The target is a gamma-butyrobetaine hydroxylase-like domain-containing protein from Ferrovibrio sp.

Target sequence: MLLAMAAAAVQPDFSGADAPDEIILGDDGRRLELRFPDDAGLAVDADTLRAACRCAWCTKAKVEGAFPGGFSGLRITQIRPIGTYAVNLHFSDGHDRGVFPWSYLRQIAAPGG

Starting antibody Fv, numbered sequentially along each chain (H: heavy, L: light; target residues have no prefix): VH: QVQLVQSGAEVKKPGSSVKVSCKASGGISSSYLFSWVRQAPGQGLEWMGWILSGLDTVNYAQKFQGRVIITADESSNTAYMELNSLKSEDTAVYYCAKDNVESPGVIIIILFPYFSIWGQGTMVTVSS VL: DIVLTQTPLSLPVSLGDQASISCRSSQSLLHSNGSTYLHWYLQKPGQSPKLLIYKVSNRASGVPDRFSGSGSGTDFTLKISRVEAEDLGVYFCSQAYSWEEITFGAGTKLELK

Backbone model:
């Protein structure tokens, strides 16, 4: 078993290089914004984050073709720190296993991503 | 402009519990993070934990894990700290603290907090 | 836990002196995002702590420019170019490198000779 970090078919990036100073939870928990030390900001919807989850459960579901084709109307209900490099996000559908390294959050939130 | 007002001093016996309140007032704050810090007489500062009110997220310092319960009432903008199984070494001034973030209409989480606003402190004396 | 060691523990001064207070961290406080999460507080007699400096060198609102912070990695310094009576009290460094365990130095008491 991989450590209680992000789990995916490819080794996840556990670097804290892209850590924000602030996380902003808007739109009644439907939108996560990241603000970085250089005042740059990125934003991503909860549905997109849920779809991007790479926990062991979600990875297995994707490999087996059992992962949902999309998510709609989800909210982030808890944000829990994981060391200095990641957050655990809980979603309104009850999914609570997702660990998102800062570099992955920045990748998901990048424009055109 | 945001002010933190804490409940009054308490005198407790060993083995009992204490619950201290901290109400934020006097402004609109987008920060939902309340921290608790204590200071024993003549000693330094010791962080106890924080809560993100409204997100059901709490984090405790390892030293206090299992003895401290931090809660919040979002509707009254009040945080609470309860310390159980009190001992004489828990005699201290208990402070609540938060950052001074004012961005109406959003919830802001400062991941690496510094405390620009402090309550007046609540003296808790534990004696037999 | 990250241990912060302050020196000296007591610093007797005359008004008008330059004062220098050291804070040493048991590990680097430089985050991979380029920021260093080391803060300074002043607690005057009978008062709550008050933020002086955040992220090494940024003065909080209302803090006079005779206060300056510097340092990197594990070694940090707070300087007061000319001590005034209102500067007397106990100075604490604090780290917030991690969400999980915020810590403080033991304090440095700045007091009259």

All structures and binding outcomes here are computed, not measured.

The first step is H:L111I/H:F112I/L:W99F. In CDR-H3, H:L111 nestles among P20, D21, I23 and W102 and pairs its backbone with D21, while H:F112 grazes P20 and D21. L:W99, in CDR-L3, rests on P81. The variant is less likely to bind, by the model, and has no reliable placement. Shrinking the aromatics may cost packing, but the swaps cannot be separated.

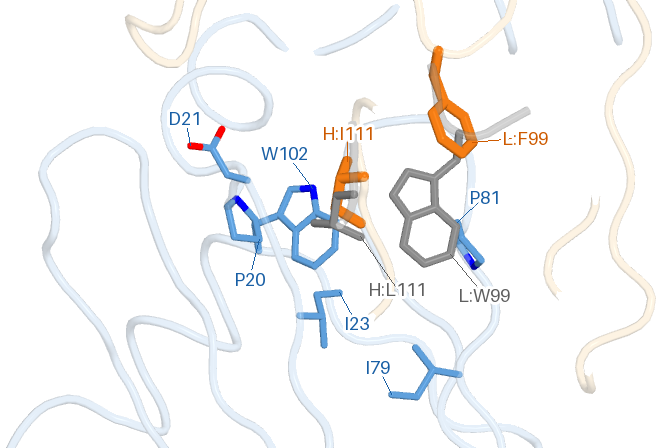
H:L111I and L:W99F near P20, D21, I23, P81 and W102, with old side chains gray, new ones orange and target residues blue. These views use one predicted model apiece and draw its polar contacts as dashes; the text goes by what most predictions agree on, which may be fewer bonds.

Next comes H:T57K/H:F112I/L:Y37F. H:T57, in CDR-H2, skims Q78, I79 and R80, H:F112 lies beside P20 and D21, and L:Y37, in CDR-L1, hydrogen-bonds to D21. This is predicted to be damaging, and the binding mode becomes uncertain. Phenylalanine lacks the hydroxyl that D21 accepts a bond from, and lysine brings positive charge near R80; either could contribute.

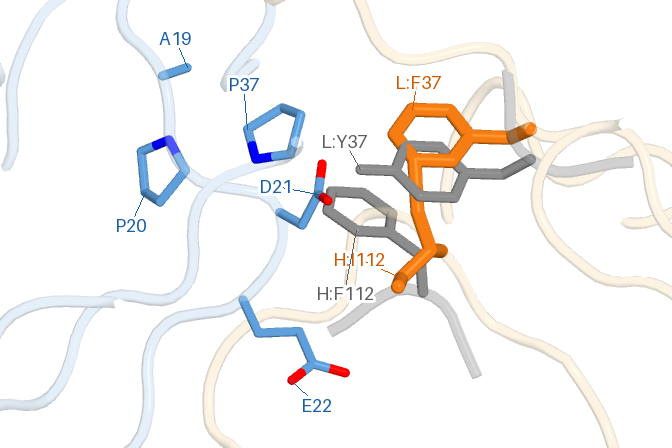
H:F112I and L:Y37F beside A19, P20, D21 and E22.

H:L111F/L:S32L/L:K55N changes the leucine against I23 and W102, a CDR-L1 serine bonded to the G16 and A17 backbone, and a CDR-L2 lysine salt-bridged to D21. The result is a predicted loss, again without a trustworthy complex. Asparagine cannot balance D21's charge, and phenylalanine may crowd the leucine's site.

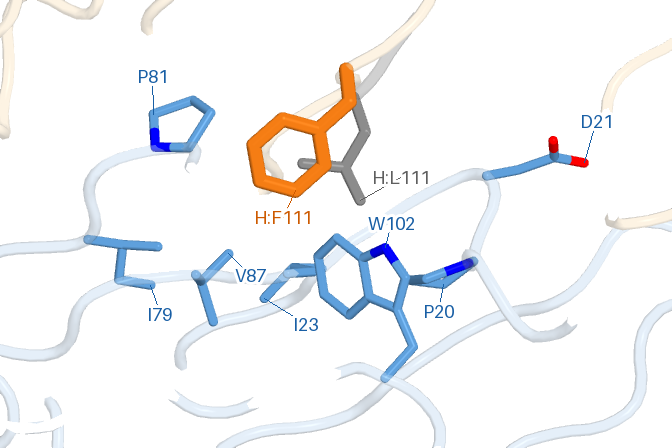
H:L111F among P20, D21, I23, P81 and W102.

H:L111I/L:S32Y revisits that leucine and serine, with their contacts around I23 and G16 respectively. The pair is predicted to be tolerated, though it is not kept. Isoleucine reproduces the leucine's contacts, which shifts suspicion in the first step toward the aromatic swaps. Tyrosine gives up the serine's hydrogen bonds but lies along S15, G16 and A17, perhaps in compensation.

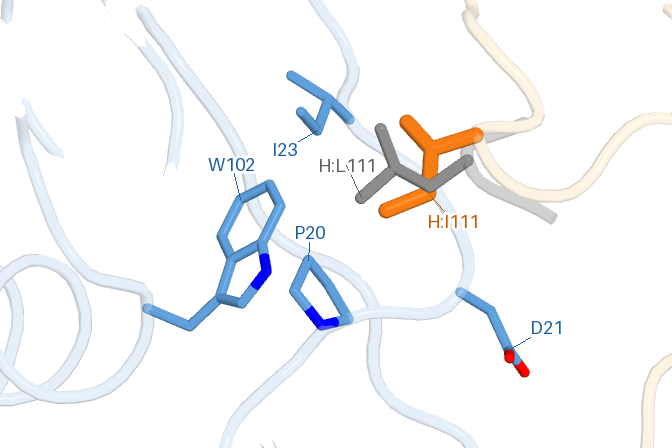
H:L111I against P20, D21, I23 and W102.

In H:I109L/H:I110T/L:E100V, the outgoing H:I109 pairs its backbone with I23 and leans on I79, H:I110 brushes D21 and E22, and L:E100 bonds to the G83 backbone. The design is more likely to bind, by the model, and becomes the running best. H:L109 keeps the backbone pairing, H:L55 takes over contact with I79, and L:V100 loses the G83 bond. Threonine may suit the acidic D21 and E22 better than isoleucine, but the contacts offer no clear explanation.

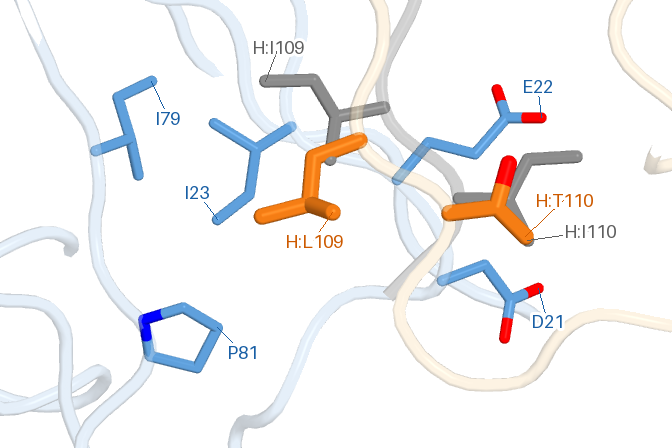
H:I109L and H:I110T near D21, E22, I23 and I79.

On that background, H:L55Y/H:L109T alters the CDR-H2 leucine lying against Q78 and I79 and the leucine paired with I23. A large predicted loss follows, with no dependable pose. Threonine could still make the backbone bond, so the cause may be its smaller, more polar side chain, or tyrosine's bulk.

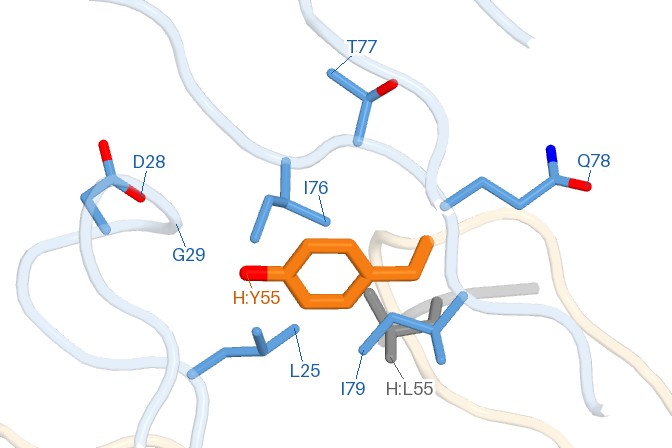
H:L55Y beside L25, T77, Q78 and I79.

H:L55D/H:I107V/H:L111K replaces the same CDR-H2 leucine, an isoleucine whose backbone pairs with L25, and the leucine against I23 and W102. This is predicted to be severely damaging, and the model cannot place the antibody with confidence. Both leucine sites receive charges, which are probably costly to bury against nonpolar surface.

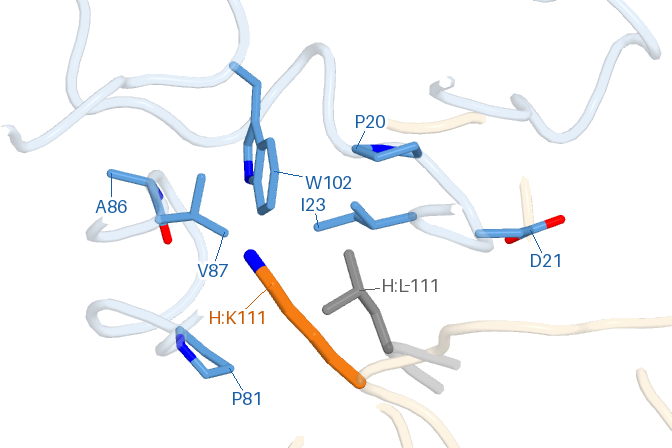
H:L111K near P20, D21, I23 and W102, with the variant laid onto the earlier design's pose.

L:S32G/L:S35M acts within CDR-L1, where L:S32 bonds to the G16 and A17 backbone and L:S35 touches P37. It brings a large predicted gain, and both swaps enter the running best. Glycine only grazes A17, and methionine stays on P37. The new contacts appear in CDR-H2: the H:L55 backbone and H:T57 hydrogen-bond to Q78, and H:T57 meets R80. Perhaps a more flexible CDR-L1 lets the whole Fv settle differently.

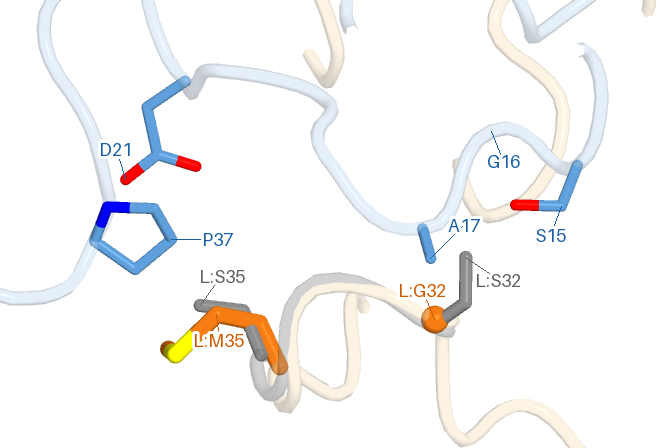
L:S32G and L:S35M near G16, A17, D21 and P37.

The next step is H:I107V/L:Y37I/L:W99N. H:I107 pairs with and lies against L25, L:Y37 bonds to D21, and L:W99 now covers P81, G83, T84 and W102 while bonding to the G83 backbone. The variant is much less likely to bind, by the model. Valine retains only the backbone pairing, isoleucine loses D21, and asparagine hardly reaches the tryptophan's patch. Losing the broad ring and the hydroxyl plausibly matters most.

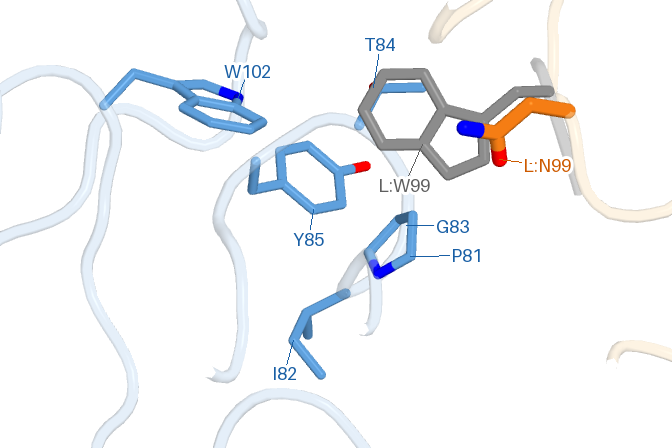
L:W99N facing P81, G83, T84 and W102.

H:D56F/H:I107Y/H:L111I changes an aspartate at the fringe of Q78, the isoleucine on L25 and the leucine against I23 and W102. The predicted loss is large. The new residues largely preserve those contacts, yet H:L55 and H:T57 lose their bonds to Q78. Since H:L111I was tolerated earlier, the added aromatics are likelier causes, perhaps by displacing CDR-H2.

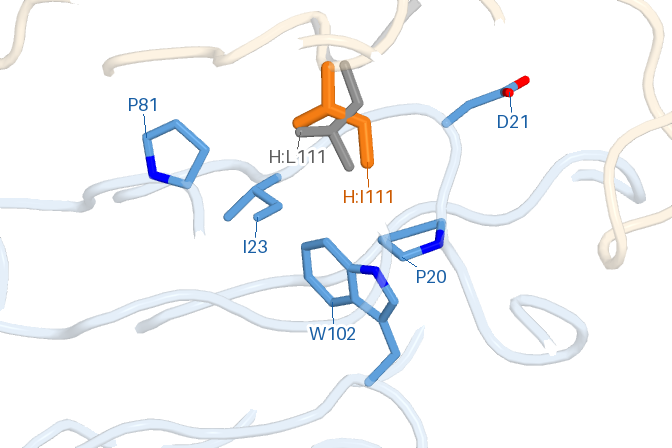
H:L111I among P20, D21, I23, P81 and W102.

H:N100D/L:V100E combines a swap at a CDR-H3 asparagine that has no lasting target contact with a reversion of the valine now touching G83. The predicted outcome is unchanged, and the running best stands. H:D100 stays clear of the target, while L:E100 regains the G83 backbone bond, which appears to add little.

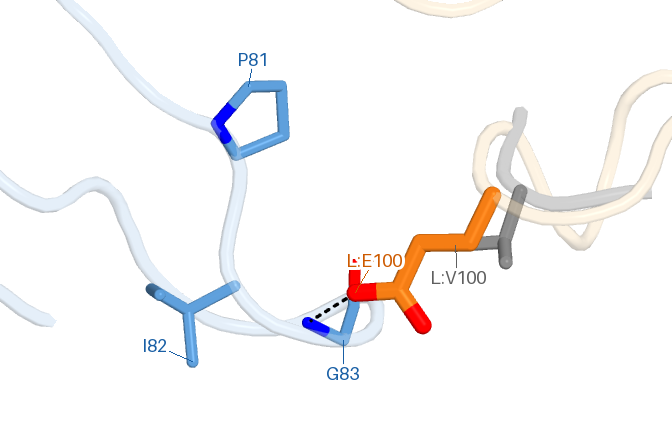
L:V100E beside P81, I82 and G83.

H:L33Q/H:D56G/H:E102D spans the heavy-chain CDRs. Of the old residues, only H:D56 reaches the target, lightly, at Q78. The combination is predicted to be advantageous and becomes the running best. No new contact appears to explain it. Glycine might ease the CDR-H2 turn, but the other swaps could matter as much.

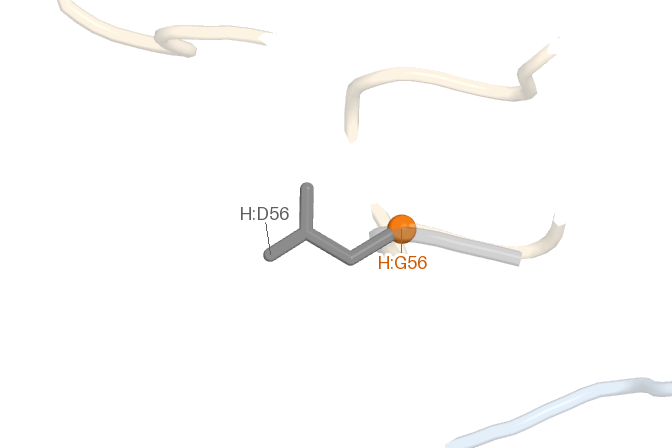
H:D56G, with no target residue close enough to be drawn.

Then comes H:L55E/H:I108K/L:G32N. H:L55 sits against L25, Q78 and I79, H:I108 lies across E22 and I24, and L:G32 brushes A17. The model makes this design far less likely to bind. Glutamate bonds to the I79 backbone but abandons the nonpolar contacts with L25 and I79. Lysine gains a salt bridge to E22 while approaching the like-charged R35, and asparagine only skims G16 to D18. The new polar bonds probably cannot repay lost packing and repulsion.

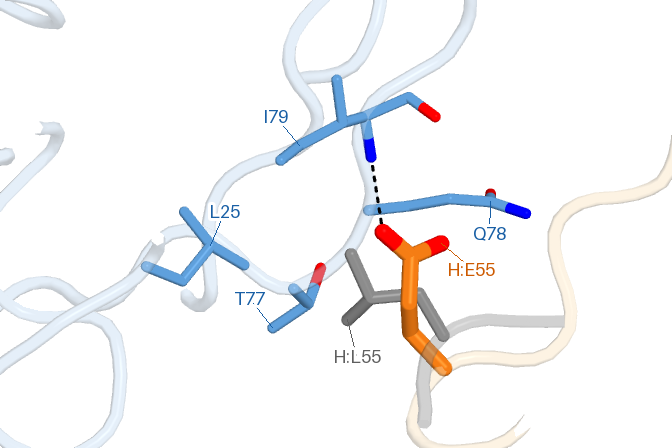
H:L55E near L25, T77, Q78 and I79.

L:M35S/L:V100E restores the starting residues in place of the methionine on P37 and the valine at the edge of G83. It is predicted to be tolerated, with no change to the running best. Serine still touches P37, and glutamate only grazes G83. Methionine thus looks dispensable, which points to L:S32G as the likelier source of the earlier large predicted gain.

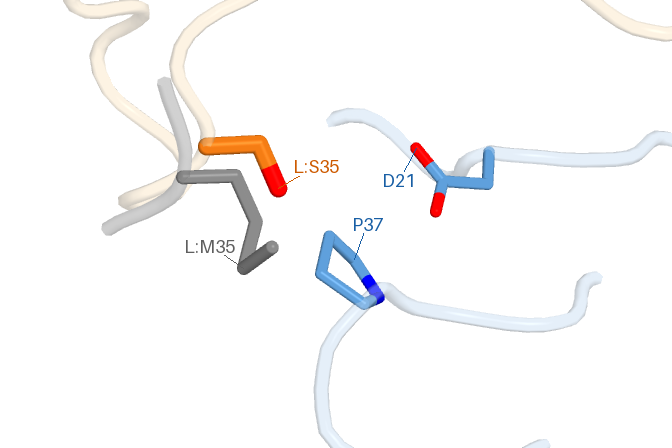
L:M35S beside D21 and P37.

In H:L109M/H:T110S/L:N33T, the leucine pairs with I23 and touches I23 and P81, the threonine brushes D21 and E22, and the asparagine bonds to the A17 and A19 backbone and touches P37. The variant is about as likely to bind, by the model, and is not adopted. Methionine keeps I23 and trades P81 for I79, while serine stays peripheral. L:T33 retains only P37, suggesting that the asparagine's hydrogen bonds are expendable.

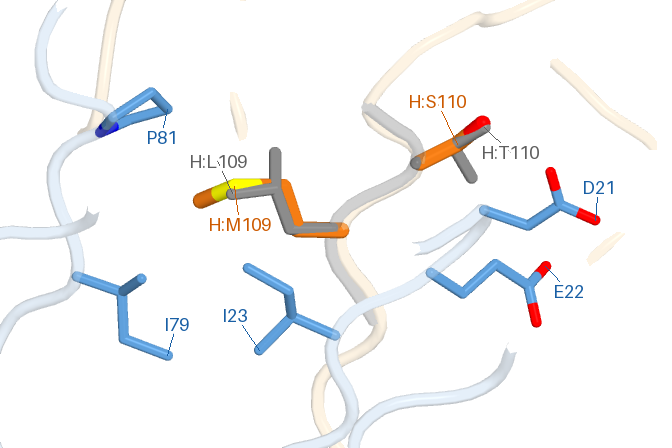
H:L109M and H:T110S near D21, E22, I23, I79 and P81.

H:V106S/H:I107Q replaces the valine resting on I24 and the isoleucine paired with L25. A predicted loss results. Glutamine keeps the backbone bond and lies against L25, but serine makes only glancing contact with I24, L25 and G26. Polar side chains probably cover this greasy stretch of strand less well.

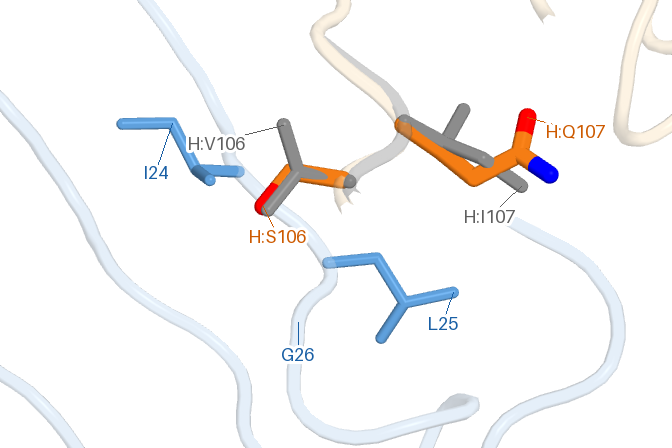
H:V106S and H:I107Q along I24, L25 and G26.

H:V106I/H:F112I/L:Y37T changes the valine on I24, the phenylalanine now against A19 and the tyrosine bonded to D21. It is predicted to be strongly damaging. H:I106 only skims I24 and L25, H:I112 loses A19, and threonine is apparently too short to reach D21. Every step replacing H:F112 or L:Y37 has been a predicted loss, although neither was changed alone.

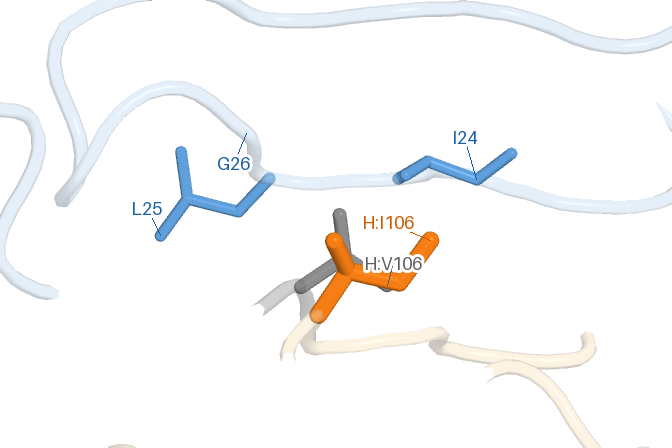
H:V106I next to I24, L25 and G26.

The best design overall carries H:L33Q/H:D56G/H:E102D/H:I109L/H:I110T/L:S32G/L:S35M/L:E100V. It has a confidently modelled interface and is much more likely to bind than the start, by the model.

Final sequence: VH: QVQLVQSGAEVKKPGSSVKVSCKASGGISSSYQFSWVRQAPGQGLEWMGWILSGLGTVNYAQKFQGRVIITADESSNTAYMELNSLKSEDTAVYYCAKDNVDSPGVIILTLFPYFSIWGQGTMVTVSS VL: DIVLTQTPLSLPVSLGDQASISCRSSQSLLHGNGMTYLHWYLQKPGQSPKLLIYKVSNRASGVPDRFSGSGSGTDFTLKISRVEAEDLGVYFCSQAYSWVEITFGAGTKLELK

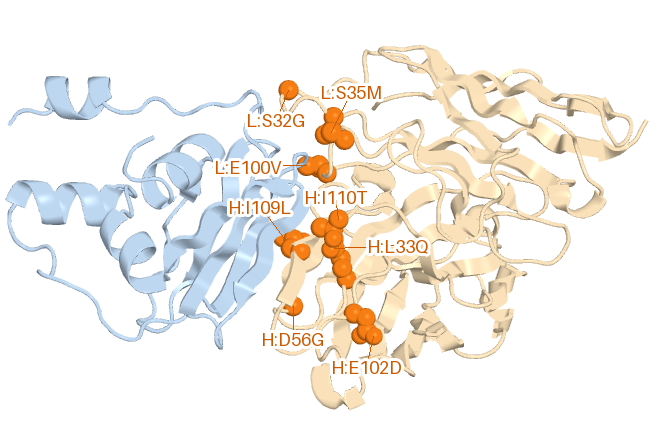
The final complex, with the target pale blue, the binder pale orange and side chains that differ from the start as orange spheres.

For this target, the predictions favor a CDR-H3 that runs along the D21 to L25 strand, pairing backbones through H:I107, H:L109 and H:L111. Its contacting side chains are best kept aliphatic: valine at H:106 and isoleucine at H:108 over I24, leucine or methionine at H:109, and leucine or isoleucine at H:111 against I23 and W102. H:F112 is worth keeping beside them.

Around that strand, they favor the L:Y37 hydroxyl and the L:K55 charge for D21, the broad rings of L:W99 and the untested H:W50 on P81, and H:L55 against L25 and I79, with H:T57 bonding to Q78. Glycine at L:32, and possibly H:56, seems helpful, while L:33, L:35, L:100 and H:110 allow some variation.

Since every swap came with others, these preferences are inferences. The predictions argue against charges at H:55 or H:111, added aromatic bulk in CDR-H2, polar replacements along I24 and L25, and removing the side chains that hold D21.